Antibody substitutions against a DUF1330 domain-containing protein

The target was a bacterial DUF1330 domain-containing protein: MPKVLFSMTYVIDPEHLDEYREVVRRLKGIYAEEGIEYHVFEGKNHEFTELTIYPSKEEFDSSEDRLLERNDYSDYIERINRMARDVRYQTLHEIEL

The starting antibody Fv, numbered sequentially along each chain: VH: QVQLVQSGAEVKKPGSSVKVSCKASGGNKLFQIISWVRQAPGQGLEWMGWIFTYYGITNYAQKFQGRVIITADESSNTAYMELNSLKSEDTAVYYCAKGRVSAFYFLIGLSNLRIDIWGQGTMVTVSS VL: DIVLTQTPLSLPVSLGDQASISCRSSQSVDDFDLFTNLHWYLQKPGQSPKLLIYKISLRASGVPDRFSGSGSGTDFTLKISRVEAEDLGVYFCSQADTGLRVTFGAGTKLELK

All structures and binding outcomes here were computed predictions, with no experiments behind them.

1. We began with heavy-chain R100->G + S102->P + L107->H, all in CDR-H3. R100 had salt-bridged target D65, S102 had hydrogen-bonded to target E64, and L107 had nestled against target M8, I80, N81 and V87. Together they were predicted to diminish binding sharply. The variant could not be placed reliably, so we can only suspect that removing a charge, constraining the loop and putting a polar ring among greasy residues was too much.

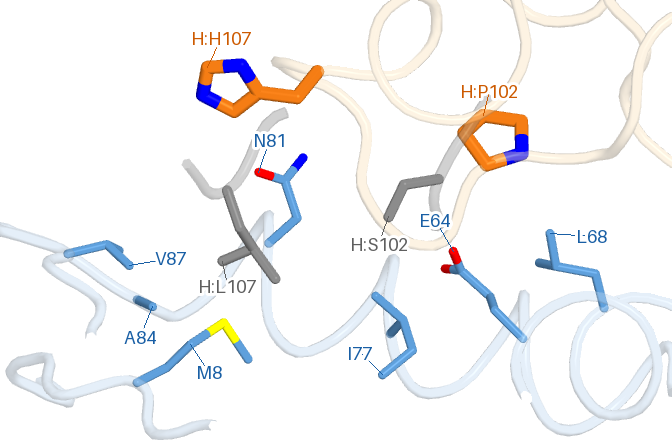
Heavy-chain L107->H + S102->P, laid onto the earlier pose near target M8, E64 and V87, with old side chains gray, new ones orange and target residues blue. Dashes in these pictures mark polar contacts in a single prediction; the text counts only contacts that most of the models share.

2. Next came heavy-chain L30->I + F31->Y + F104->D. In CDR-H1, L30 had touched target S74 and D75, and F31 target L68 and S74, while F104 had rested on target F6, M8 and I77. Predicted binding fell steeply. I30 and Y31 reached only target S74, and D104 only target N81. A carboxylate probably made a poor substitute for a ring on that hydrophobic patch.

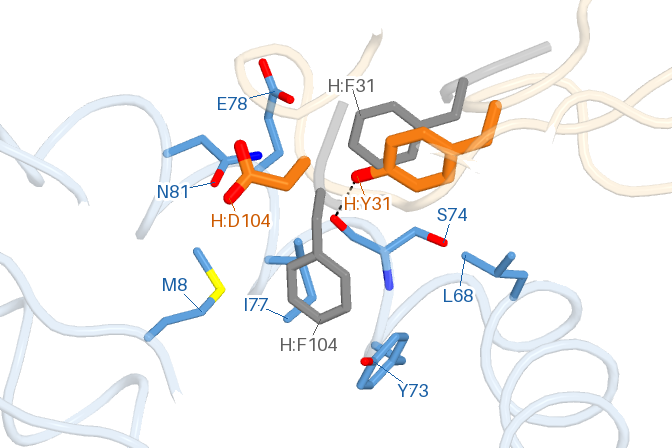
Heavy-chain F104->D + F31->Y beside target M8, S74, I77 and N81.

3. This trial joined heavy-chain A103->R with light-chain D31->E + L34->F, both in CDR-L1. The backbones of A103 and D31 had hydrogen-bonded to target E64 and K57, respectively, and L34 had leaned on target F6 and F60. The set was predicted to diminish binding. R103 added a hydrogen bond to target Y31, but E31 lost its hold and F34 merely grazed target T91. Neighboring hydrogen bonds to target T91 and H93 vanished too, suggesting that CDR-L1 had been unseated.

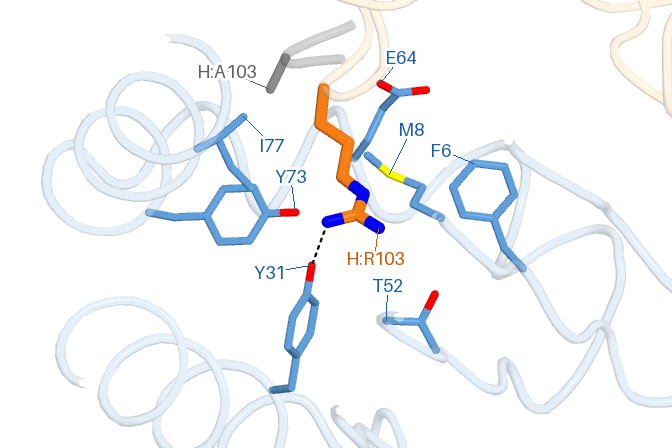
Heavy-chain A103->R among target Y31, E64 and I77.

4. Then came light-chain F32->S + K55->S. F32 had lain against target T91 and H93, with a backbone hydrogen bond to the latter, and K55 had hydrogen-bonded to the backbone of target D61. The prediction was a large drop in binding. Neither serine kept a lasting contact, and neighboring bonds to target K57 and T91 disappeared. Serine was probably too short to replace either residue.

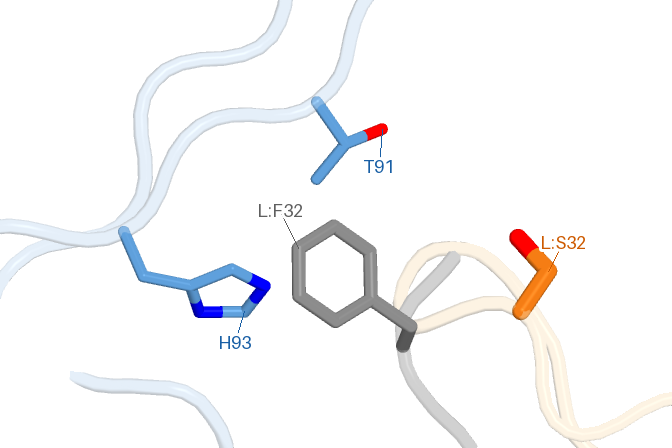
Light-chain F32->S beside target T91 and H93.

5. Heavy-chain L30->I + R100->K + A103->P followed. L30 had touched target S74 and D75, R100 had paired with target D65, and A103 had met target E64 and I77. These substitutions were predicted to boost binding, giving a new best design so far. I30 extended to target E78, and P103 settled against target L68 and I77, though K100 only brushed target D65 and E69. Closer packing, perhaps with a loop stiffened by proline, may have outweighed the lost salt bridge.

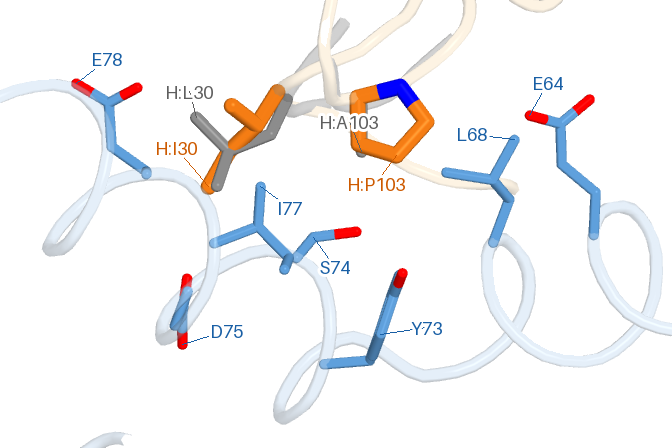
Heavy-chain A103->P + L30->I near target L68, S74, I77 and E78.

6. On that new background came heavy-chain K100->G + S102->F with light-chain L34->W. K100 had skimmed target D65 and E69, S102 had skimmed target E64, and L34 had sat among target V4, F6, K57, F60 and T91. Binding was predicted to diminish greatly. G100 and F102 made no lasting contact, while W34 gave up target V4, F6 and F60 and reached H93. Tryptophan was likely too bulky for leucine's niche.

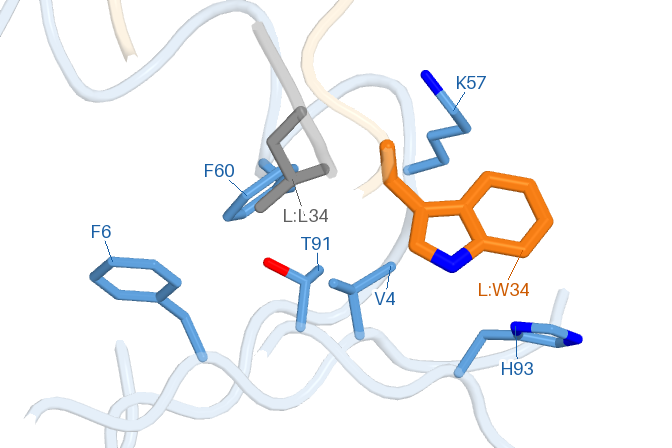
Light-chain L34->W among target V4, F6, F60 and H93.

7. The next pair was heavy-chain F52->L + V101->I. F52, in CDR-H2, had made no stable target contact, and V101 had just grazed target L68. The pair was predicted to boost binding and was carried forward. Contacts at both positions were unchanged and did not explain the gain. Heavy-chain K100 now engaged target L68, so the loops may have resettled.

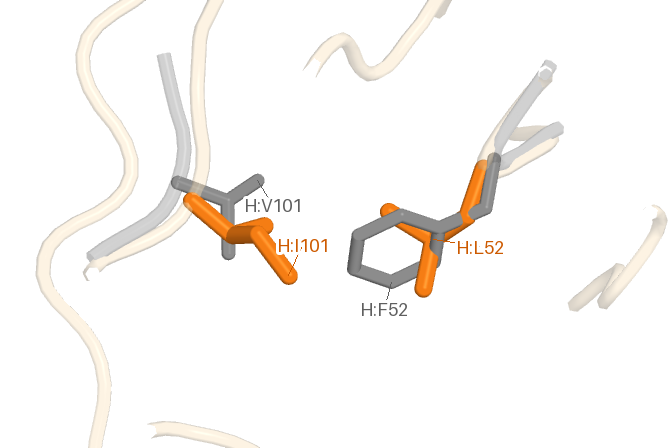
Heavy-chain V101->I + F52->L, with no target residue close enough to draw.

8. Heavy-chain I108->D + N112->D altered CDR-H3 again. I108 had covered target F6, M8 and Y89, and N112 had hydrogen-bonded to target E64. Here predicted binding declined. D108 left the hydrophobic patch, and D112 sat close to the like charge of target D61. Lost packing and repulsion were both plausible costs.

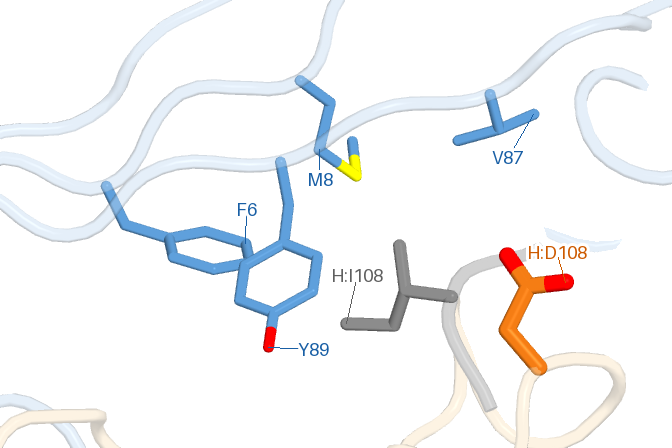
Heavy-chain I108->D near target F6, M8 and Y89.

9. We come to heavy-chain I30->L + P103->Y + F104->M. I30 had touched target S74, D75 and E78; P103, target L68, Y73, I77 and N81; and F104, target F6, M8 and I77. The combination was predicted to diminish binding severely. L30 lost target D75, Y103 gained target M8 but kept only I77, and M104 traded target I77 for Y89. Hydrophobicity alone seemed insufficient, so shape probably mattered too.

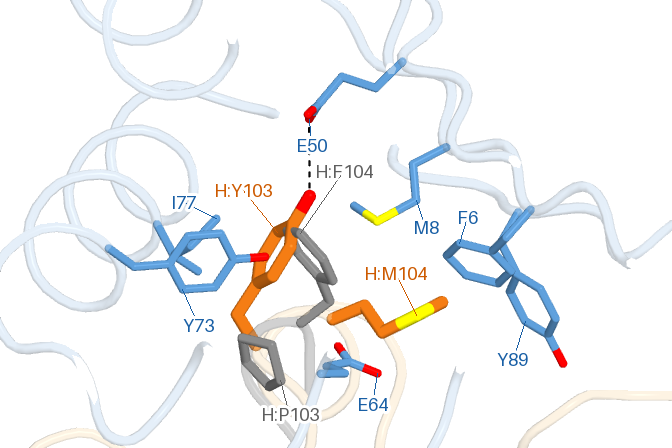
Heavy-chain P103->Y + F104->M among target F6, M8, Y73 and I77.

10. Heavy-chain F104->Y was combined with light-chain F32->R + L34->F. F104 had bridged target F6, M8 and I77, F32 had held target H93, and L34 had met target V4, F6, F60 and T91. A large loss of binding was predicted. Y104 missed target I77, R32 came away from the target, and F34 lost target V4 and F6. As before, a ring seemed to fit the leucine site poorly.

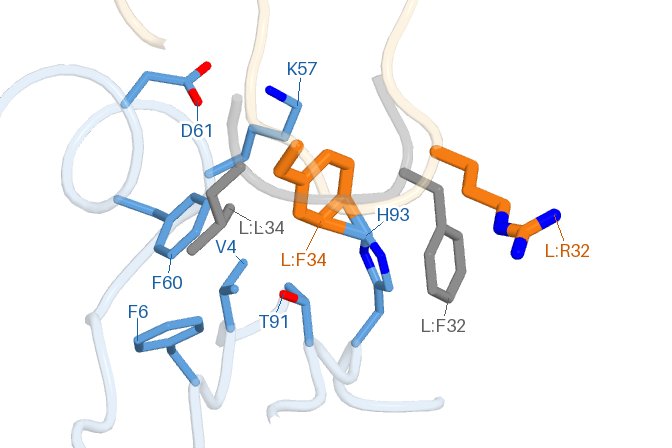
Light-chain L34->F + F32->R near target V4, F6, T91 and H93.

11. Heavy-chain F104->Y + I108->V changed residues that had shared target F6 and M8, with F104 also reaching target I77 and I108 target Y89. Predicted binding was much diminished. Y104 again missed target I77, and V108 moved toward target V87 and R88 while keeping Y89. The added hydroxyl and the shorter side chain may both have disturbed a close fit.

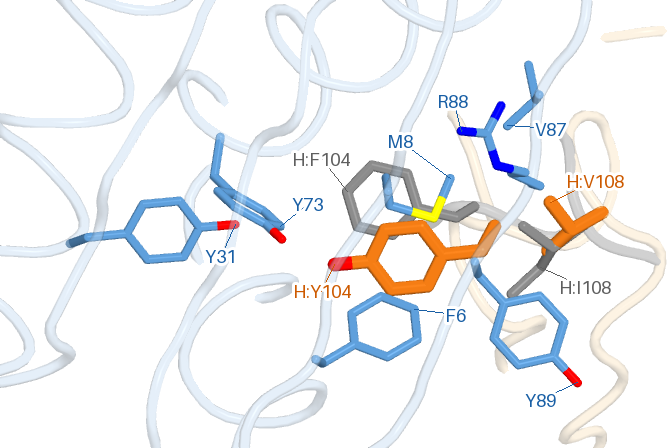
Heavy-chain F104->Y + I108->V among target F6, M8, V87 and Y89.

12. This trial paired heavy-chain N28->H + L110->Y with light-chain Y54->H, in the framework. N28 had hydrogen-bonded to target N71 and S74, L110 had rested on target Y89, and Y54 had hydrogen-bonded to target D65. The set was predicted to boost binding and became the best design so far. The new residues themselves hardly met the target. The benefit may have been indirect, since heavy-chain K100 now salt-bridged target D65, light-chain D31 salt-bridged target K57, and heavy-chain L107 reached target I80.

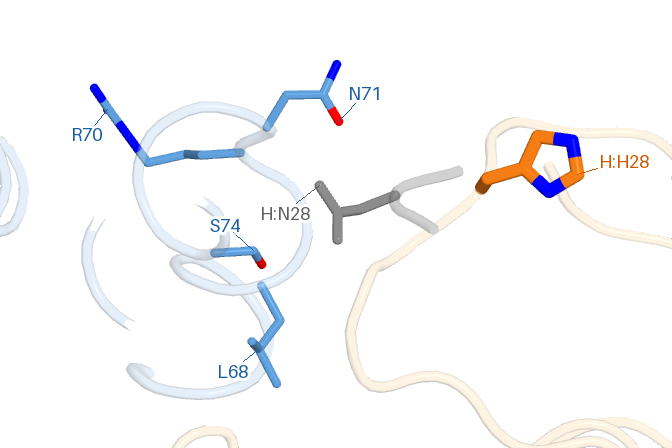
Heavy-chain N28->H near target N71 and S74.

13. From there came heavy-chain F104->Y + Y110->R with light-chain F32->Y. F104 had spanned target F6, M8 and I77, Y110 had brushed target Y89, and F32 had lain on target T91 and H93. The change was predicted to diminish binding. R110 gained a hydrogen bond to target Y89, but Y104 lost target I77, Y32 lost target T91, and the salt bridge to target K57 broke. The new bond apparently could not repay those losses.

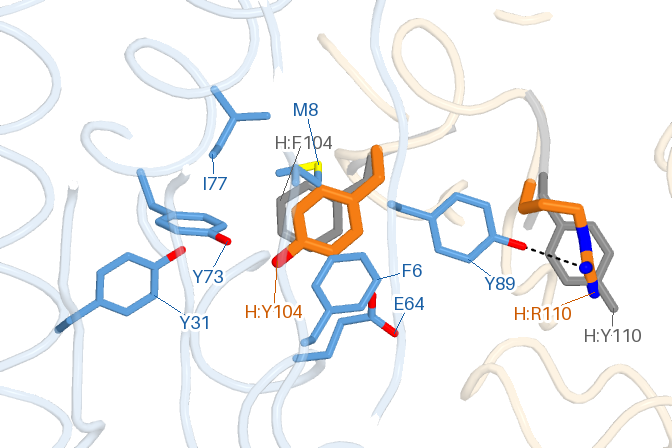
Heavy-chain F104->Y + Y110->R near target F6, M8, I77 and Y89.

14. Heavy-chain F106->Q went in with light-chain F32->L + K55->L. F106 had leaned on target N81, F32 had held target T91 and H93, and K55 had salt-bridged target D61. Binding was predicted to weaken drastically. The pose shifted, with Q106 hydrogen-bonding to target N81 and A84, L32 losing contact, and L55 lying against target K57 and D61. Removing the light-chain ring and charge may have let the antibody slide.

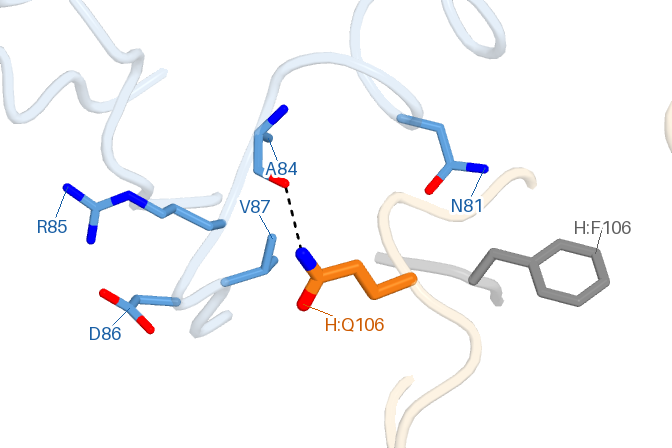
Heavy-chain F106->Q near target N81, A84 and V87.

15. Heavy-chain K100->Q was joined by light-chain F32->Y + H54->Y. K100 had salt-bridged target D65, F32 had covered target T91 and H93, and H54 had grazed target D61. These were predicted to diminish binding greatly. Y54 regained its hydrogen bond to target D65, but Q100 bonded only to the backbone of target L68, and Y32 again lost target T91. Giving up a positive charge beside an acidic helix probably contributed.

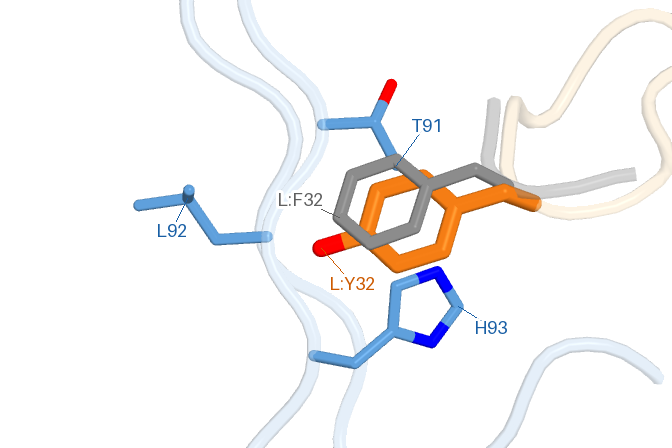
Light-chain F32->Y beside target T91 and H93.

The overall best came from trial 12 and was predicted to bind far better than the start, with a confidently modelled interface. It carried heavy-chain N28->H + L30->I + F52->L + R100->K + V101->I + A103->P + L110->Y and light-chain Y54->H.

Its sequence was: VH: QVQLVQSGAEVKKPGSSVKVSCKASGGHKIFQIISWVRQAPGQGLEWMGWILTYYGITNYAQKFQGRVIITADESSNTAYMELNSLKSEDTAVYYCAKGKISPFYFLIGYSNLRIDIWGQGTMVTVSS VL: DIVLTQTPLSLPVSLGDQASISCRSSQSVDDFDLFTNLHWYLQKPGQSPKLLIHKISLRASGVPDRFSGSGSGTDFTLKISRVEAEDLGVYFCSQADTGLRVTFGAGTKLELK

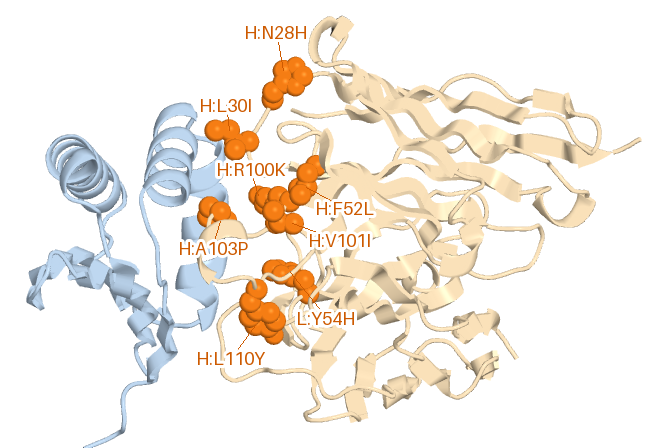
The final complex, with the target pale blue, the binder pale orange and side chains that differ from the start as orange spheres.

So what did this target want? Substitutions always came in groups, so each position's preference was an inference. The predictions favored closely fitted hydrophobic side chains over target F6, M8, I77, I80, V87 and Y89, supplied by heavy-chain F104, L107 and I108. Compact heavy-chain P103 and I30 suited the neighboring helices. On the light chain, they favored F32 against target T91 and H93, and L34 among target V4, F6 and F60.

Around that core, the predictions favored complementary charges: heavy-chain K100 and R114 and light-chain K55 facing target D61 and D65, and light-chain D31 facing target K57. They disfavored acids on the hydrophobic patch or beside target D61, neutral replacements for those lysines, and rings in place of light-chain L34. Every variant that replaced heavy-chain F104 or light-chain F32, even with tyrosine, was predicted to bind less well.